The target is an archaeal aminoacyl-tRNA deacylase, possibly just one domain of the full protein. Its sequence: MEKTNPMRHLDRLKIPYEAIYYDGQGLNGMEIAEANGQDPNRVFKSLMTMGKEKCYYCFLVPVSGELDLKKAAASVGEKSVSMLKSDQLLPLMGYVHGGCSPLCTKRPVTVVIDESAKKEDYMYFSAGKVGCQLKVKVEDLPKMMEFRFADIRRPESVQ

The site combines a helix near the N-terminus with loops and neighbouring strands. The starting design is an 87-residue minibinder: QEEEEDEDFEEWYDEAFADDPKSYAALARLYPRYKAAKSPEAIEEMFNGLSIDQMVIMLFVAQMDGRYELYQRAYAIYRKRIKEKKQ

Predicted complex (target, then binder):
């Protein structure tokens, strides 16, 4: 299998990971987690956003939840952030929709991971290619990137 | 006979920049200076002399090398520069 830049990054730093390949054609994140037998609270989607003055932010939230844009903006000191459009992802981030990774973005980003990840010993996120994920230990995140934890997920409605 | 560090450079970076030959050419010109600059002051001086596009390339490399203290310092310079570029 050809390696992606996130995989090369982890290899160069000698950080253990498992590459997980799947046929994600036509499936959303929850459906992919179900098909792969994964806990959806451990599978994180990487959402690329822009704030003021072309500062870019990568927010990771579980596929079981949604990004709260107001909490996301507050977590990075922006008044607002907006999702990058699909045609902006490749020229700005180097990734296509469904294959965005917090690792190895073409332009530098600030990474924020939803604090729910702190409860887990391992997690999954994209390897930077559609149909490929990395399984990594959460304790190894500081070895592979600069990031912070914050509450950025929409609250689940009881009613 | 000496081992060529350029083999690691070319193999890894050829794949990383396969879709961006302009950035690859720029990296090839900048990489020897980047490797030669050993102190934080030398790295900062280098970054202050770069264009925004050159900074982007070198930030990517610093991150891939796992030099996060350097990356954070260079990232702060970059963020200030992009906020001032409207001038």
């Amino acid at each position: 299998m050809e390696k992606t830049n996130p995989m090369r990054h982890l290899d160069r730093l000698k950080i253990p990971y498992e590459a997980i390949y799947y046929d994600g054609q036509g499936l959303n994140g929850m459906e992919i987690a179900e098909a792969n037998g994964q806990d959806p609270n451990r599978v994180f989607k990487s959402l690329m956003t822009m704030g003021k003055e072309k500062c870019y932010y990568c927010f990771l939230v579980p596929v079981s939840g949604e990004l709260d844009l107001k909490k996301a903006a507050a977590s990075v000191g922006e008044k607002s952030v907006s999702m990058l459009k699909s045609d902006q992802l490749l020229p700005l981030m180097g990734y296509v929709h469904g294959g965005c990774s917090p690792l190895c973005t073409k332009r530098p980003v600030t990474v924020v991971i939803d604090e729910s990840a702190k409860k887990e010993d391992y997690m999954y996120f994209s390897a930077g290619k559609v149909g490929c994920q990395l399984k990594v230990k959460v304790e190894d995140l500081p070895k592979m990137m600069e990031f912070r934890f914050a509450d950025i997920r929409r609250p689940e409605s009881v009613q | 006979q000496e081992e060529e560090e350029d083999e690691d450079f070319e193999e890894w970076y050829d794949e990383a920049f396969a879709d961006d030959p302009k950035s690859y050419a720029a990296l090839a010109r900048l990489y020897p200076r980047y490797k030669a600059a050993k102190s934080p002051e030398a790295i900062e001086e280098m970054f202050n002399g770069l264009s925004i596009d050159q900074m982007v390339i070198m930030l990517f490399v610093a991150q891939m090398d796992g030099r996060y203290e350097l990356y954070q310092r260079a990232y702060a310079i970059y963020r200030k520069r992009i906020k001032e570029k409207k001038q």

All structures and binding effects here are computed predictions, not measurements. Each mutant is built on, and compared with, the best design so far, called the incumbent.

The first mutant combines F60V, Y68R and Y75E. Binder F60 rests on target T105, Y68 hydrogen-bonds to H9 and the K143–M144 backbone, and Y75 packs on P108 and hydrogen-bonds to T110. The variant is predicted to be a far worse binder than the incumbent. No reliable pose emerges. Losing three aromatic rings may be too much, but their effects cannot be separated.

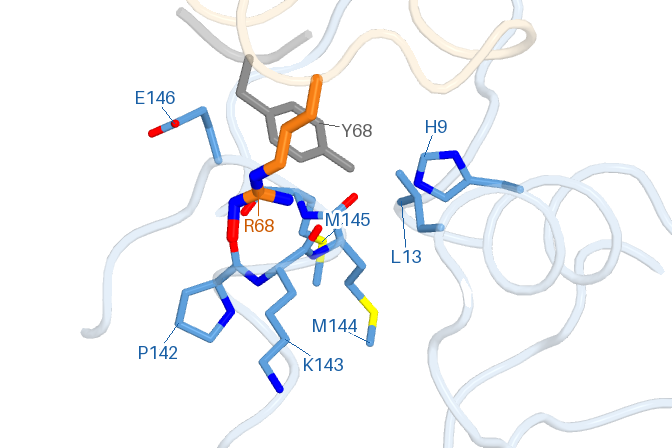
Y68R near target H9 and K143–E146, with the old side chain gray, the new one orange and target residues blue. Each close-up shows one of several predicted models, with close polar atoms joined by dashes; the discussion ignores those that don't recur across predictions.

Y78V replaces a helix 5 tyrosine lying against target P108. The computed annotation is strongly affinity-reducing. The binder finds no convincing placement. Aromatic rings stack well on proline, and valine is probably too short to substitute.

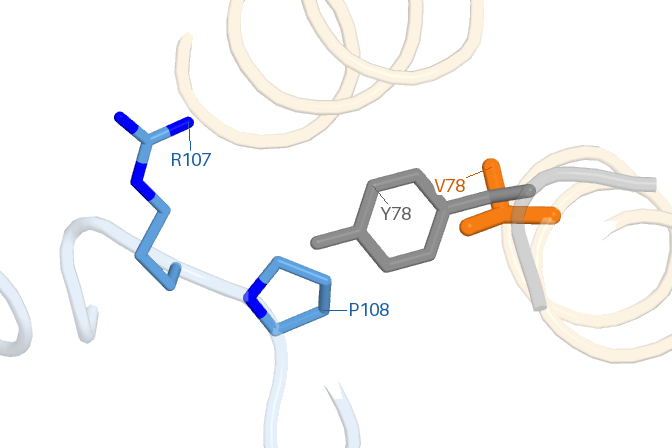
Y78V beside target R107 and P108.

Y68R, now alone, replaces the tyrosine touching target H9 and K143–E146. It is predicted to bind about as well as the incumbent and is not kept. Arginine hydrogen-bonds to the backbone of target P142, K143 and M145, while binder Q63 picks up H9 and C104. These bonds seem to compensate, suggesting that the first mutant's loss involves F60V or Y75E.

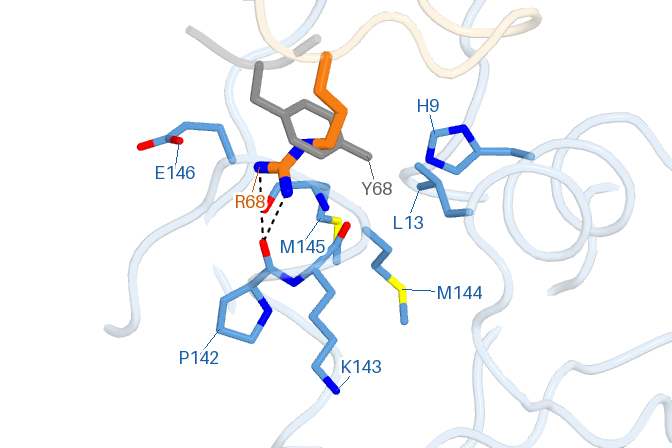
Y68R with target H9 and P142–E146.

E15W, M64F and G66I come together. Binder E15 grazes target R8, loop residue G66 grazes L13, and M64 packs on H9 and C104, with a backbone hydrogen bond to H9. The modelled variant is a far worse binder, with no dependable pose. The added bulk may crowd the target's helix, or the binder's loop may need glycine's flexibility.

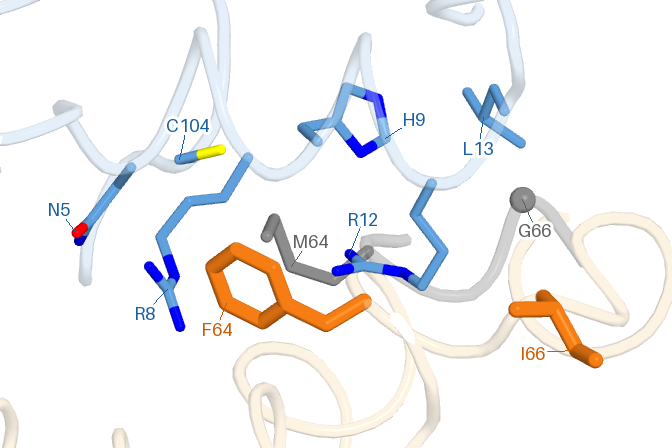
M64F and G66I near target H9, L13 and C104.

Y71W enlarges a helix 5 residue that only brushes target P108 and V109. The predicted annotation is affinity-enhancing, and this mutant becomes the incumbent. Tryptophan packs against target E146, so the larger ring probably covers surface that tyrosine cannot reach.

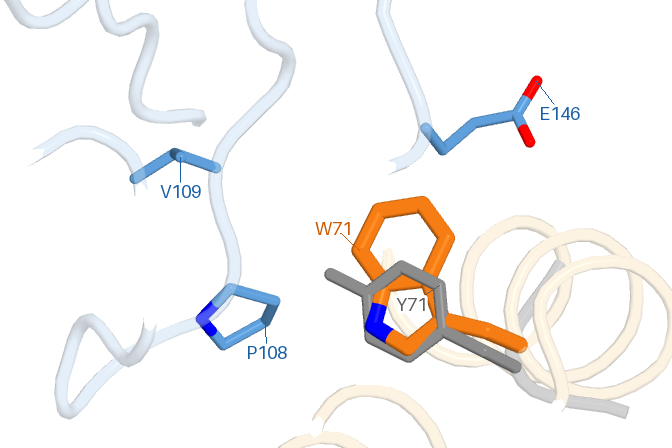
Y71W among target P108, V109 and E146.

The next mutant carries F9I, W12M and Q72R. Binder F9 has no stable contact, W12 lies on target R8 and R12, and Q72 on E146. Predicted binding is about the same, so the incumbent stays. I9 reaches target R12, M12 meets N5, R8 and H9, and R72 forms a salt bridge with E146. Losses, including binder M64's hydrogen bond to H9, may offset these gains.

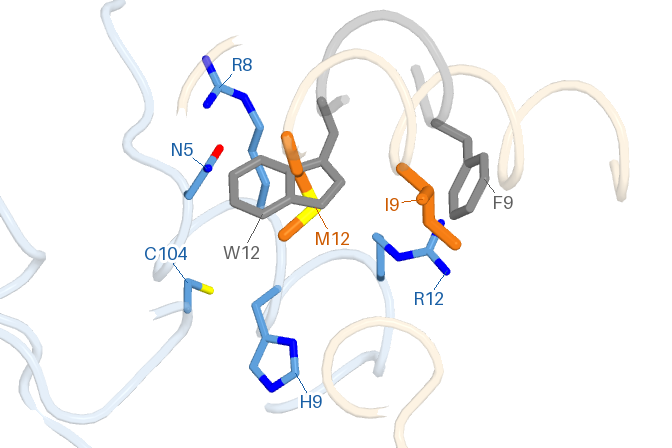
W12M and F9I near target N5, R8, H9 and R12, with the old binder overlaid on the new pose.

W12M returns with Y68L and W71Y. Binder W12 touches target R8 and R12, Y68 engages H9 and K143–M145, and W71 touches E146. The variant is expected to be a worse binder than the incumbent. M12 keeps only R12, L68 keeps only M145, and Y71 loses E146. Undoing the earlier tryptophan gain probably contributes, as may leucine's lack of side-chain hydrogen bonds.

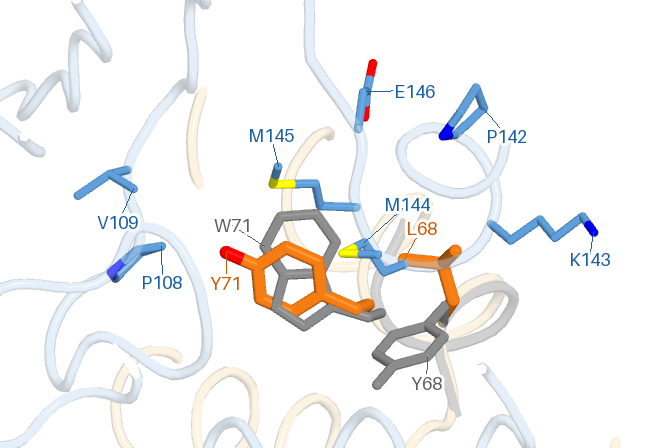
Y68L and W71Y near target P108 and K143–E146, with the old binder overlaid on the new pose.

E15Q, Y68W and Y75F alter polar groups. Binder E15 forms a salt bridge with target R8, Y68 hydrogen-bonds to H9, K143 and M144, and Y75 to T110. The computed annotation is affinity-reducing. The new rings still pack, W68 on target M144–E146 and F75 on P108 and V109, but all those polar links vanish, as does binder D65's bridge to R12. Packing alone apparently cannot replace them.

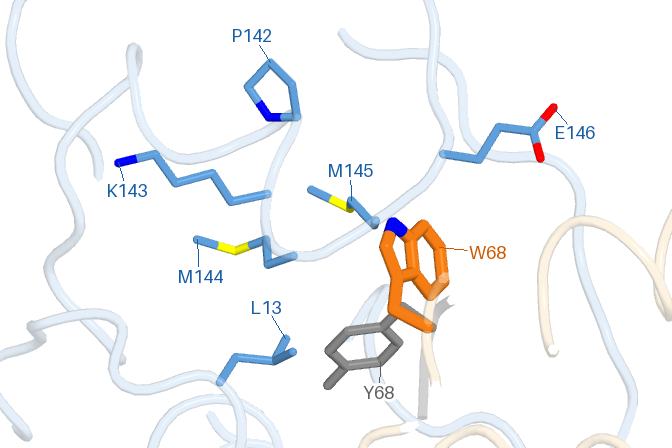
Y68W by target M144–E146, with the old binder overlaid on the new pose.

D65L, I82Y and K83Y replace a salt bridge to target R12 and contacts with C55 and E53, respectively. The prediction is much weaker binding than the incumbent's. L65 hardly reaches target R12, Y82 and Y83 settle on K54 and C55, and binder M64 leaves H9. Lost charge pairing or added bulk could be responsible.

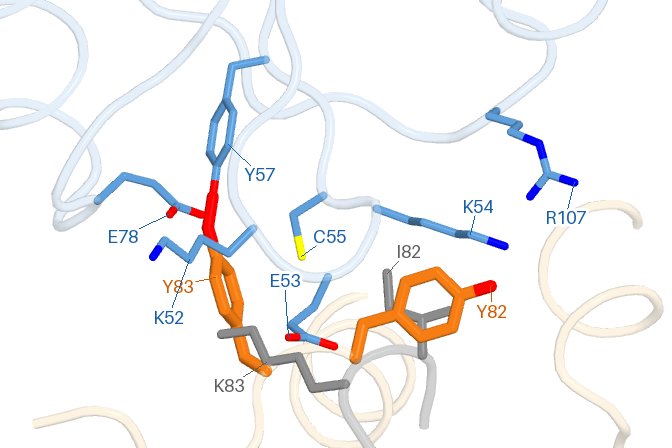
K83Y and I82Y near target E53, K54 and C55.

Y75K changes only the tyrosine that packs on target P108 and hydrogen-bonds to T110. The variant is predicted to be a far worse binder. Lysine merely skims target E146, the pose moves, and binder L59 comes off P108. The tyrosine likely holds helix 5 in place through both ring and hydroxyl.

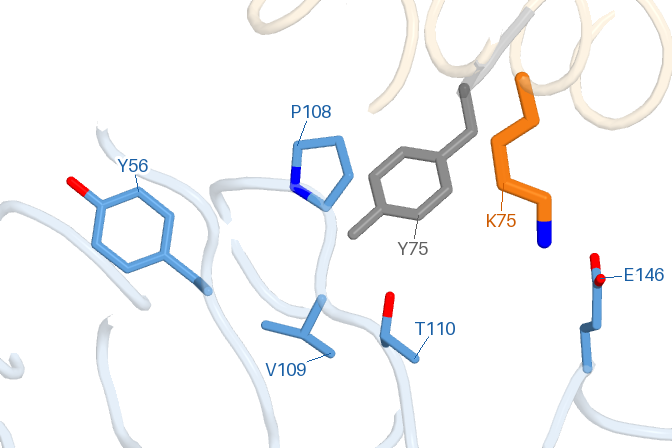
Y75K with target P108, T110 and E146.

W12M is next joined by F17H and M64P. Binder W12 sits on target R8 and R12, F17 has no lasting contact, and M64 meets H9 and C104. The modelled annotation is affinity-enhancing, and all three swaps pass into the new incumbent. M12 touches target R12, H17 brushes K106, and P64 packs on H9 and R12. Binder E11 and E15 now form salt bridges with R12 in place of D65, while Y68 loses its bond to H9. This rearrangement may explain the gain, though no single swap can be credited.

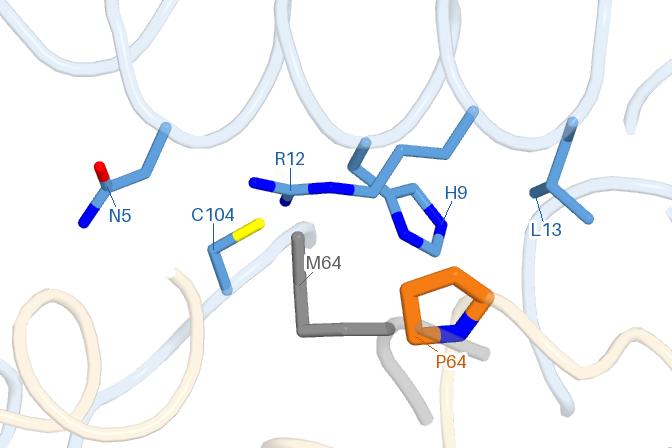
M64P near target H9, R12 and C104.

I82Y, by itself, enlarges a residue that now only skirts target E53–C55. It is expected to bind far worse than the incumbent. Tyrosine grazes target R107, and binder W71 loses E146. Such small contact changes do not readily explain the drop, although the earlier mutant containing I82Y also fared badly.

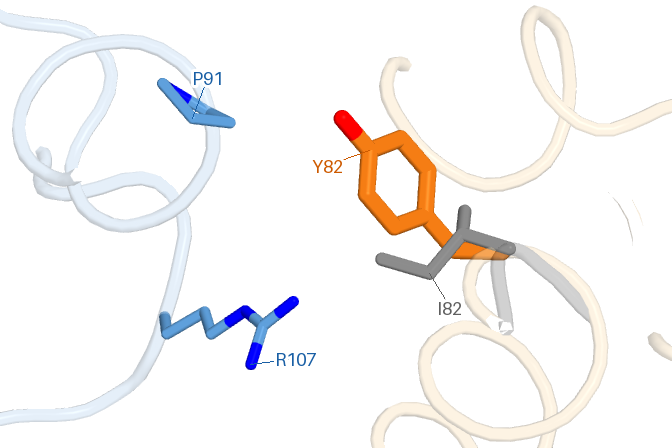
I82Y near target P91 and R107, with the old binder overlaid on the new pose.

V56I adds a carbon to a helix 4 residue packed on target R107 and P108. The variant is predicted to be as good a binder as the incumbent, which stays. Isoleucine keeps both contacts, so the extra carbon seems tolerated without adding anything.

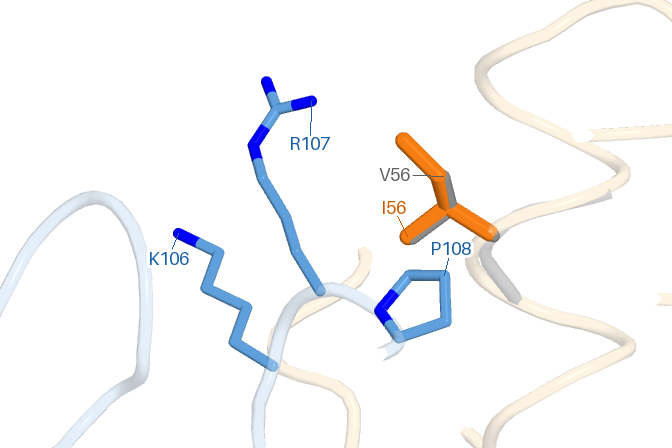
V56I against target R107 and P108.

L59S, Q63M and Y75K are combined. Binder L59 packs on target P108, Q63 lightly touches H9, M144 and M145, and Y75 holds P108 and T110. The computed annotation is strongly affinity-reducing. No credible pose remains. Y75K was already damaging alone in an earlier incumbent, so little can be inferred about the other two.

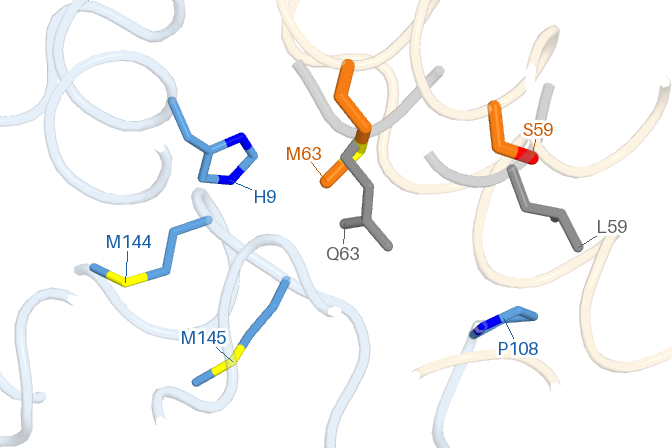
Q63M and L59S near target H9, P108, M144 and M145, with the variant overlaid on the earlier pose.

L59T changes just the leucine on target P108. Predicted binding is far worse than the incumbent's, again without a trustworthy pose. Threonine, short and polar like serine, probably cannot supply leucine's hydrophobic cover for the proline.

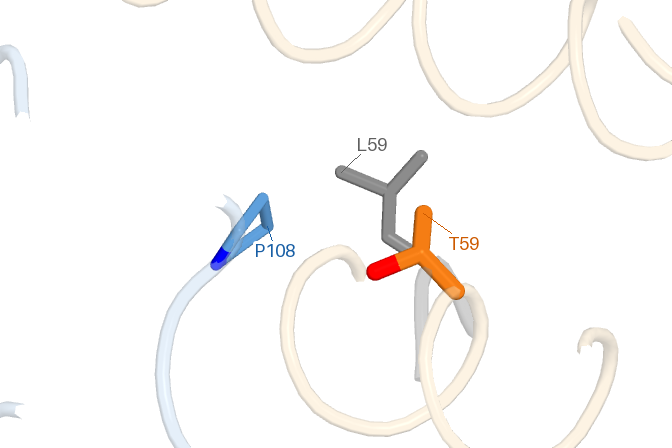
L59T beside target P108.

The overall best design carries W12M, F17H, M64P and Y71W. It has a confidently modelled interface and is predicted to bind far better than the start. Its sequence: QEEEEDEDFEEMYDEAHADDPKSYAALARLYPRYKAAKSPEAIEEMFNGLSIDQMVIMLFVAQPDGRYELWQRAYAIYRKRIKEKKQ

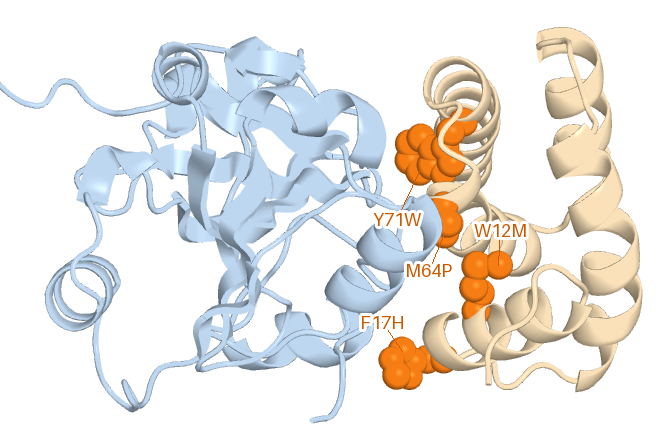
The final complex, with the target pale blue, the binder pale orange and side chains that differ from the start as orange spheres.

The predictions favor, above all, hydrophobic and aromatic cover for target P108: leucine at binder position 59, tyrosine at 78, valine or isoleucine at 56, and tyrosine at 75, which also hydrogen-bonds to T110. Tryptophan at 71 spans target P108 and E146. Binder position 68 appears to suit a hydrogen-bond donor that reaches the target backbone around K143, with tyrosine and arginine doing equally well. At the target's N-terminal helix, the favored arrangement has binder E11 and E15 pairing with the arginines, M12 on R12, and P64 on H9 and R12, though these features are supported only as a group. The predictions argue against short side chains at binder 59 and 78, lysine at 75, tyrosine at 82, and giving up several polar contacts at once.